Recognition of ArsD by a designed nanobody

The target was ArsD from Eubacteriaceae, annotated as the trans-acting repressor of the arsenical resistance operon. The sequence used may represent one domain of the protein.

Target sequence: MAKIEIFEPELTCVDGVCQMGENADLARINDMVASFADDGWDIVRHNLTMDPSAFVENRTIGTLLVEKGNSVLPVTLVNGKIVKMREYPSALEFVKWFSGETN

Starting nanobody (VHH): EVQLVESGGGVVQPGGSLRLSCAASGFSIGSSIVYWYRQAAGIERELIASISRGGITDYVDSVKGRFTISRDNSENTMYLQMNSLRAEDTGLYYCAALHRVGGEWYRYWGQGTLVTVSS

Folding the sequences together gives this model.
Amino acid sequence: MAKIEIFEPELTCVDGVCQMGENADLARINDMVASFADDGWDIVRHNLTMDPSAFVENRTIGTLLVEKGNSVLPVTLVNGKIVKMREYPSALEFVKWFSGETN
Amino acid sequence: EVQLVESGGGVVQPGGSLRLSCAASGFSIGSSIVYWYRQAAGIERELIASISRGGITDYVDSVKGRFTISRDNSENTMYLQMNSLRAEDTGLYYCAALHRVGGEWYRYWGQGTLVTVSS
Repeated sequence: MAKIEIFEPELTCVDGVCQMGENADLARINDMVASFADDGWDIVRHNLTMDPSAFVENRTIGTLLVEKGNSVLPVTLVNGKIVKMREYPSALEFVKWFSGETN
Repeated sequence: EVQLVESGGGVVQPGGSLRLSCAASGFSIGSSIVYWYRQAAGIERELIASISRGGITDYVDSVKGRFTISRDNSENTMYLQMNSLRAEDTGLYYCAALHRVGGEWYRYWGQGTLVTVSS
């Protein structure tokens, strides 16, 4: 089964209102990832604010951010390969990647 | 002993509706991630709808608002309600499941049911 990594933009919270930089539906993403993680999926989230070392240690992400800037986040990797940028995955995309389905 | 059996395919006019069924045996659909693929002639198959173990549903944009995936755990059966059908929806529809056994994930496939939308 695939390992899925999501590199996320910084979290901005202003007095109880939180958002990810690109208007991400944080509640939907949190619920979706939690549900799949409870199912035993190998999904790891790296937030730029909370886990900056992950962004330095991953050469693929580091190179991407130098070339395209932080606006490319969120970025999703499946087994180390970039599969999506600028948007969080849909539930259907998680199923596709985790199942090993290719087009 | 593990089987997924689709039914409910047929010929329908544009604008019509069909309900596909996927009956599972040998494992529990309620503890599985279940989904539908379709394949039209000459085109790569397309994952069109999924429902997670926790009940999260999702759809490809081309069927959003027209198709609804659901599951009935008491009947061990998944469904795909297809409304407002178009000619482009013609194809072989098959269900699939991801099921976890002994810490490992297994994938099961149905044999497919044909949907033809003809004017």

The site on ArsD comprised two helical stretches, one bearing M32, S35, F36 and D39 and the other A91, L92, V95, K96, F98 and S99, together with loop residues M1, G40, W41, S90 and E101.

All structures and effects on binding were computed, and none was tested by experiment. Numbering is sequential along each chain and follows no antibody scheme, and residues belong to the nanobody unless assigned to the target. The starting design, which could not be placed reliably on ArsD, served as the first running best.

1. Relative to the starting design, D58->F in CDR2 and L98->I in CDR3 weakened the predicted association with the target. Neither molecule had a dependable bound position, so no contacts could explain the loss. The swaps were dropped.

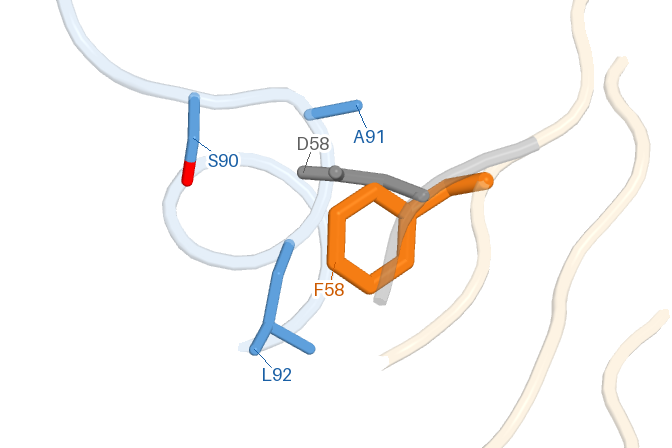
D58->F near target S90, A91 and L92, with the old side chain in gray, the new one in orange and target residues in blue. The close-ups each come from a single predicted structure, whose polar contacts are dashed; some don't hold up in repeat predictions, and the text doesn't count them.

2. When I33->F in CDR1 and W105->G in CDR3 were introduced, modeled binding held roughly steady. Adding one aromatic side chain and removing another left the binding geometry unresolved, and the starting design stayed in place.

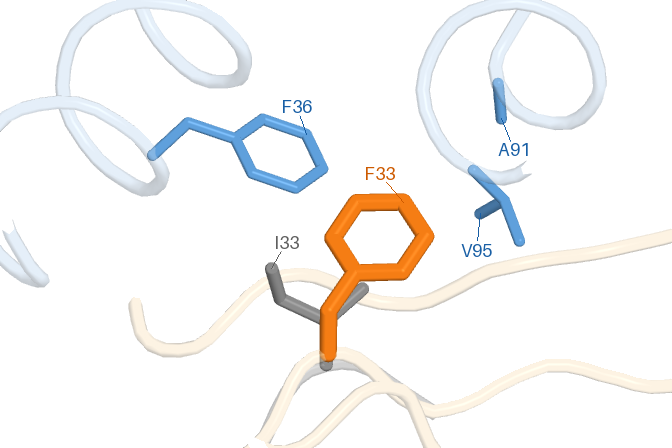
I33->F near target F36, A91 and V95, with the old binder laid onto the new pose.

3. With W105->Y and R107->Q, both in CDR3, binding rose according to the model. A defined complex emerged, in which Y105 rested against target M1 and W41 and Q107 grazed target S99. The smaller ring or the removal of a positive charge may have helped the loop settle, though the two effects could not be separated. This mutant became the running best.

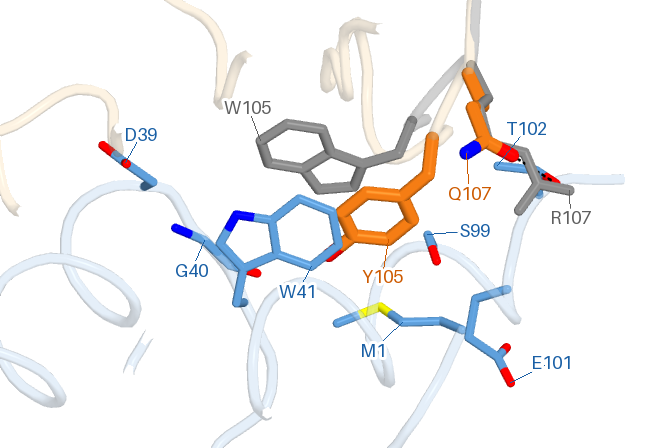
W105->Y and R107->Q among target M1, W41, S99 and their neighbors.

4. I33->L with S50->R in CDR2 was evaluated, and the prediction for binding was unfavorable. I33 had nestled among target F36, W41, V95 and F98, and S50 had also met target V95. The mutant could no longer be placed reliably, perhaps because leucine fitted this hydrophobic patch poorly or because a long, charged arginine crowded it. Neither swap was kept.

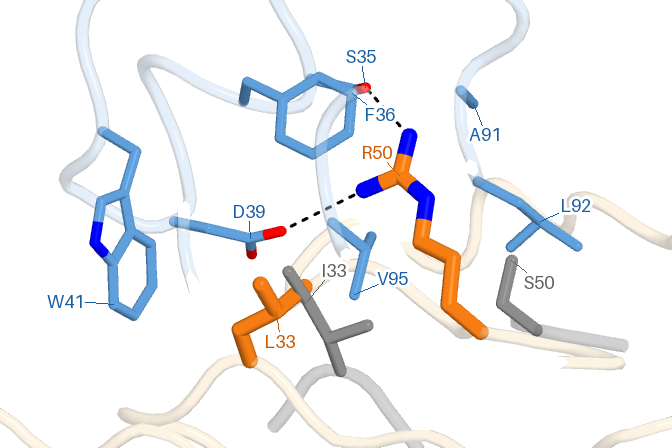
S50->R and I33->L near target F36, W41, A91, L92 and V95.

5. Relative to the running best, R53->K in CDR2 and L98->M strengthened the predicted association. K53 still touched target D39 but lacked the arginine's salt bridge. M98 retained the leucine's contacts with target W41, F98 and S99 and also reached target V95, while R100 gained a contact with target M1. Flexible, unbranched methionine may have followed the nonpolar surface more closely, although it was not tested alone. Both swaps were carried forward.

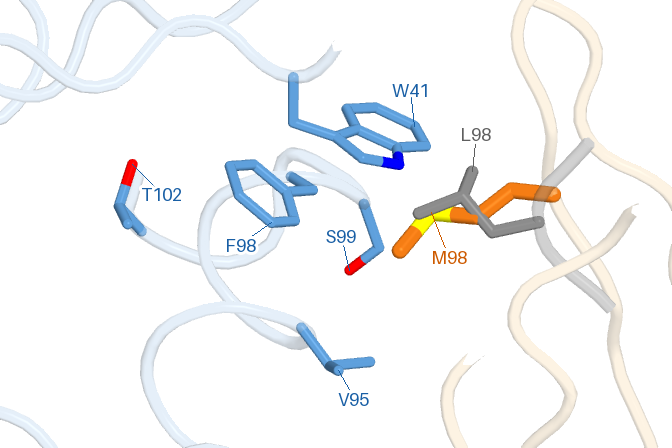
L98->M beside target W41, V95, F98 and S99.

6. When I33->L and K53->R were introduced, computed binding declined sharply. I33 had lain against target F36, W41 and V95, and K53 against target D39, but the mutant had no well-defined orientation. Since arginine at 53 had earlier been compatible with a defined complex, suspicion fell mainly on leucine, which branches one carbon farther out than isoleucine. The mutant was discarded.

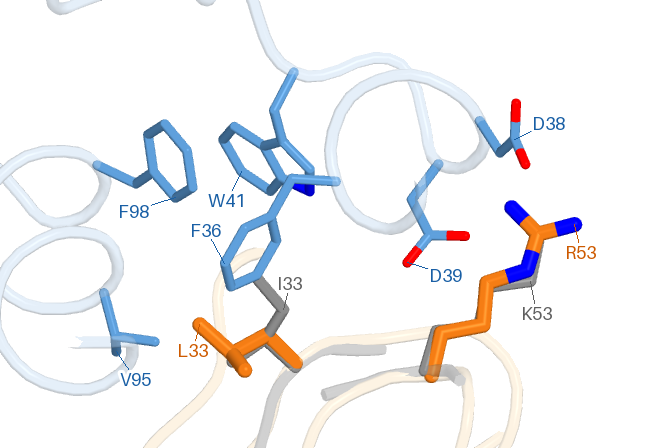
I33->L and K53->R laid onto the earlier pose, near target F36, D39, W41 and V95.

7. With I33->V and S50->D, binding dropped steeply in the model, and the pair was rejected. No reliable complex remained. Valine offered one carbon fewer to fill the space beside target F36, W41 and V95, while aspartate put a charge where serine had touched target V95. Either a packing gap or the cost of stripping water from a carboxylate could have been responsible.

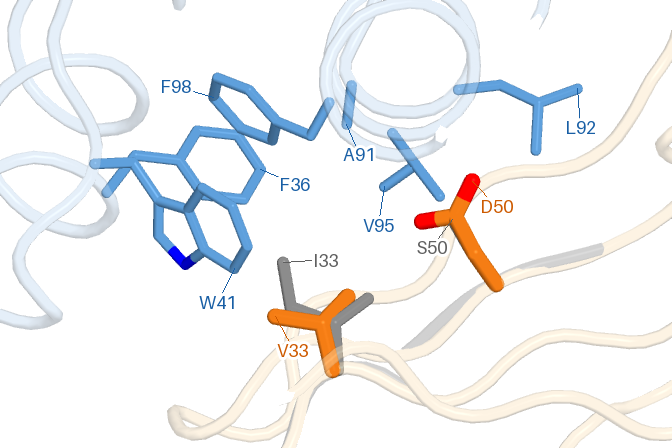
I33->V and S50->D laid onto the earlier pose, near target F36, W41, L92 and V95.

8. For I33->W with R100->W in CDR3, the prediction was strongly unfavorable. R100 had lain along target M1 and W41 and hydrogen-bonded to the backbone of target G40. Tryptophan probably could not reproduce that reach, and at 33 it may have overfilled the space that held isoleucine. The bound position became uncertain, and the running best was retained.

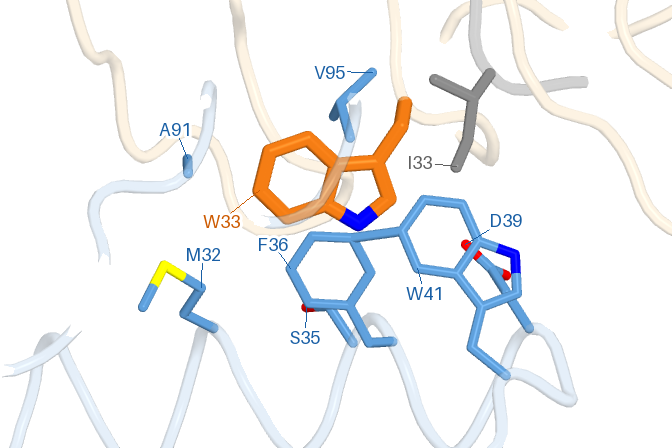
I33->W among target M32, F36, D39, W41 and V95.

9. Relative to the running best, K53->R and M98->I greatly weakened the predicted association. K53 had touched target D39, and M98 had spanned target W41, V95, F98 and S99, whereas the mutant had no trustworthy placement. Isoleucine, branched close to the backbone, may have been unable to cover that span. This would fit mutant 1, but neither mutant isolated it. Both swaps were dropped.

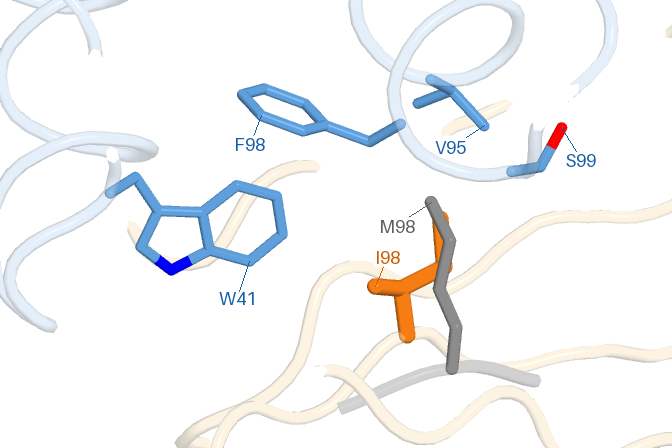
M98->I beside target W41, V95, F98 and S99.

10. When I33->D and S50->W were introduced, modeled binding fell heavily and the defined complex was lost. Aspartate replaced a hydrocarbon facing target F36, W41 and V95, and the largest side chain replaced a small one beside target V95. Buried charge and crowding were both plausible causes. The running best stood.

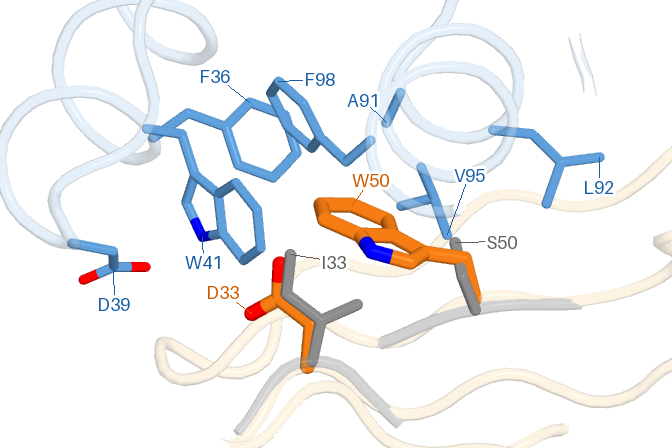
I33->D and S50->W laid onto the earlier pose, near target F36, W41, A91 and V95.

11. With D58->I and R100->L, binding dropped sharply according to the model. D58 had hydrogen-bonded to target S90 and to the backbone of target A91 and L92, an arrangement typical of a carboxylate at the start of a helix. Aliphatic side chains could supply neither these bonds nor that of R100 to target G40, which probably explained why no clear binding geometry survived. The mutant was set aside.

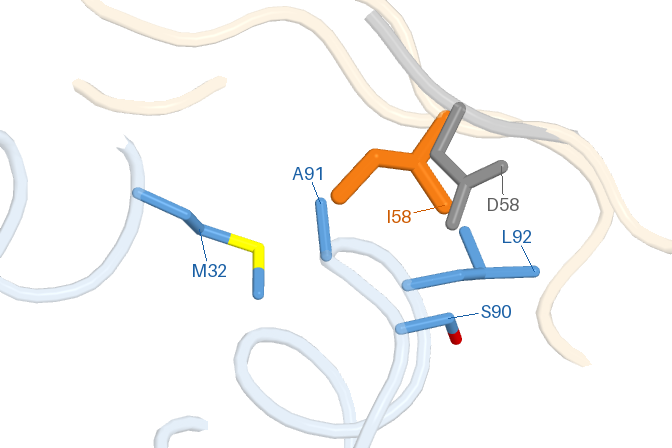
D58->I laid onto the earlier pose, near target M32, S90, A91 and L92.

12. T57->I in CDR2 with Y105->E was evaluated, and the prediction was favorable. Position 57 made no persistent target contact before or after. E105 stayed against target W41 but lost the tyrosine's hydrogen bond to the backbone of target F98. Elsewhere, the backbone of G54 gained a hydrogen bond to target D39. A small adjustment of CDR2 may have helped, but the swapped residues' own contacts did not explain the gain. This mutant became the running best.

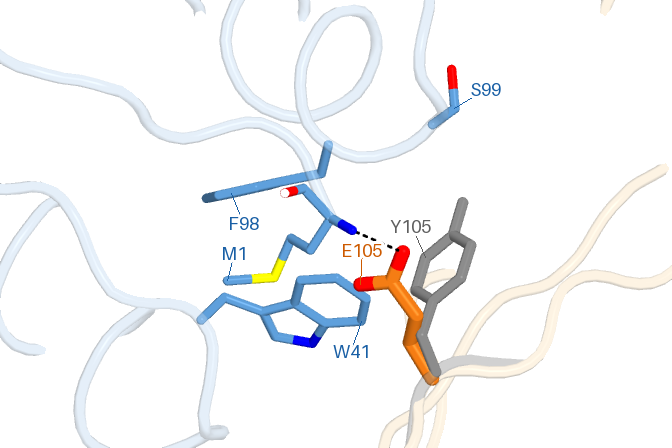
Y105->E near target M1, W41, F98 and S99.

13. Relative to the running best, S52->D in CDR2 and R100->A severely weakened the computed association. S52 had sat against target F36, and R100 had covered target M1, G40 and W41 while hydrogen-bonding to the glycine's backbone. The mutant could not be positioned with confidence, plausibly because a carboxylate suited the phenyl ring poorly or because alanine was too short to replace arginine. It was not kept.

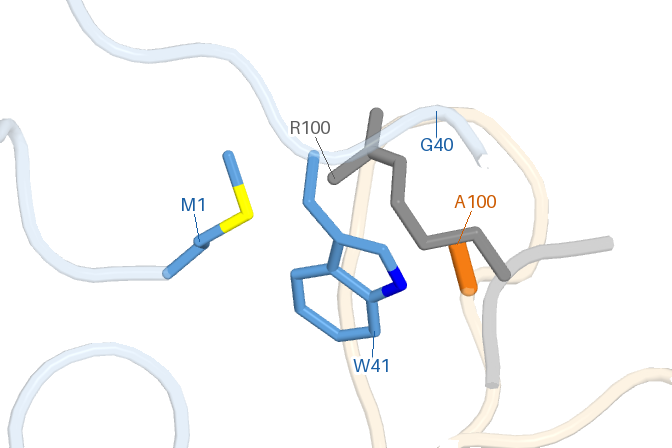
R100->A laid onto the earlier pose, near target M1, G40 and W41.

14. When I33->F and the CDR3 swap H99->L were introduced, predicted binding declined steeply, leaving no reliable complex. H99 had only brushed target W41, whereas I33 had been seated among target F36, W41 and V95. A rigid ring at 33 was therefore the likelier cause, though an effect of leucine on loop shape was not excluded. Both swaps were rejected.

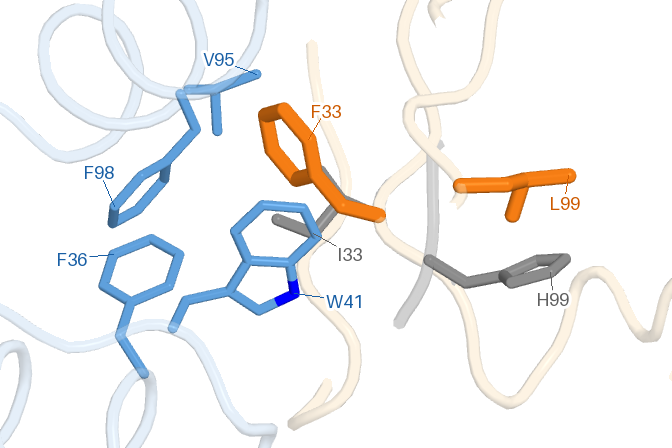
I33->F and H99->L laid onto the earlier pose, near target F36, W41, V95 and F98.

15. With H99->F and E104->Q in CDR3, binding held about steady in the model. Phenylalanine, like histidine, only skimmed target W41, and neither residue at 104 engaged the target consistently. Both positions appeared peripheral, and the running best was unchanged.

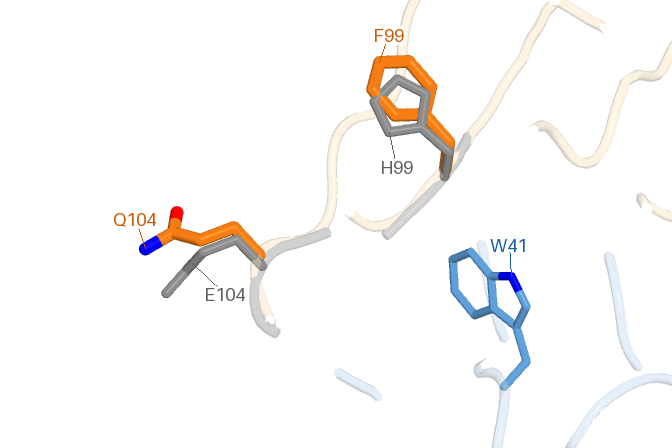
H99->F and E104->Q shown with target W41.

16. G54->R with Q107->H was evaluated, and the prediction was neutral. In place of the glycine's backbone hydrogen bond, R54 formed a salt bridge with target D39 and touched target S35, and K53 also paired with that aspartate. However, H107 only grazed target F98 and S99, where Q107 had hydrogen-bonded to the serine's backbone. Gains and losses may have canceled, or the salt bridges may have added little, as is common near solvent. The swaps were not adopted.

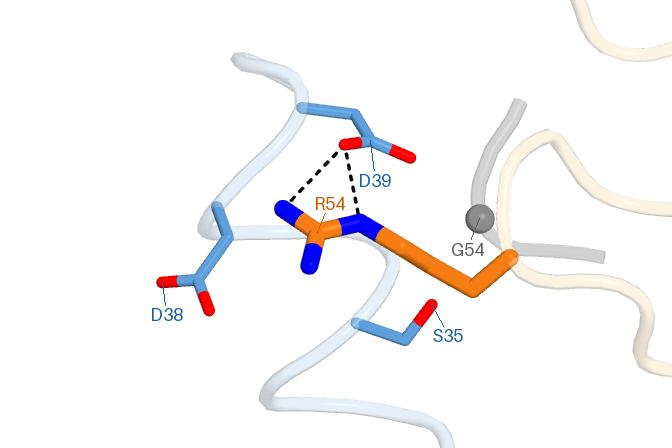
G54->R beside target S35, D38 and D39.

17. Relative to the running best, I29->V in CDR1 and E104->Q did not appreciably alter the predicted association. Neither position had a lasting target contact before or after. I33 lost its contact with target F36 at no evident cost, and the running best was retained.

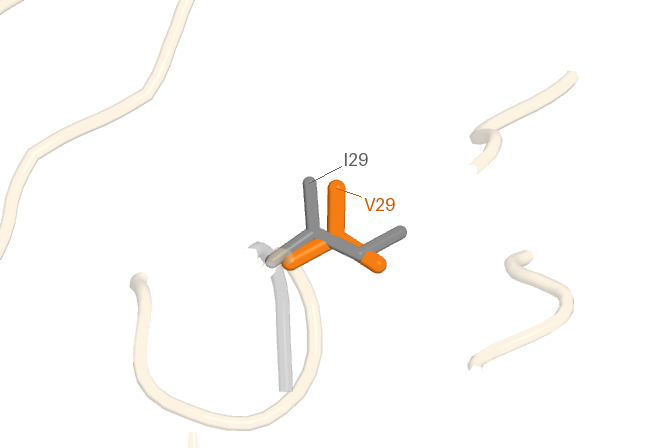
I29->V, with no target residue close enough to be drawn.

The best design overall was mutant 12, which differed from the start by R53->K, T57->I, L98->M, W105->E and R107->Q. It was predicted to bind far better than the starting nanobody, and its interface was modeled with moderate confidence.

Final sequence: EVQLVESGGGVVQPGGSLRLSCAASGFSIGSSIVYWYRQAAGIERELIASISKGGIIDYVDSVKGRFTISRDNSENTMYLQMNSLRAEDTGLYYCAAMHRVGGEEYQYWGQGTLVTVSS

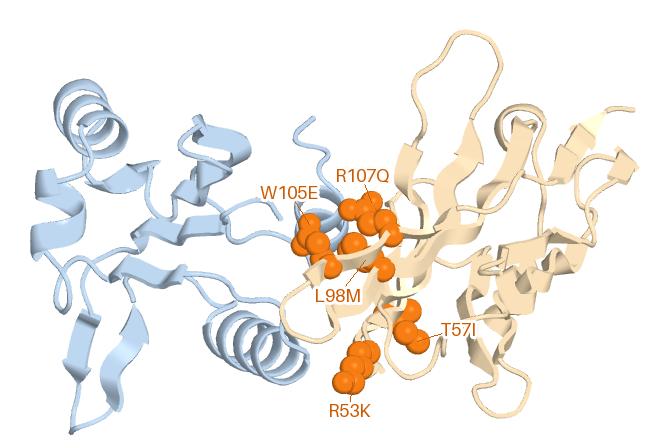
The whole final complex, with the target in pale blue, the binder in pale orange and side chains that differ from the start as orange spheres.

The predictions favored a binder that covered target F36, W41, V95 and F98 with closely fitting nonpolar side chains: isoleucine at 33 and methionine at 98, flanked by small, neutral serines at 50 and 52. Y35 added to the packing on target V95, framework L47 met target L92, V95 and K96, and I56 met target M32, though these three were never varied.

Around this center, the favored design made hydrogen bonds to the target backbone, with aspartate at 58 for target A91 and L92, arginine at 100 for target G40, and glutamine at 107 for target S99. Framework Y37 bonded to target S99 and E101, K53 and the G54 backbone engaged target D39, and E105 lay against target W41. Positions 29, 54, 99, 104 and 107 each accepted a replacement with little predicted change, and extra salt bridges to target D39 brought no net gain in the mutant that formed them.

The predictions disfavored mutants that reshaped position 33 once a complex had formed, placed bulk or charge at 50 or a carboxylate at 52, put isoleucine at 98, or removed the hydrogen-bonding side chains at 58 and 100. Because the swaps always came in pairs, each single-position preference remained an inference, but together they pointed to a snug hydrophobic center ringed by polar contacts with the target backbone.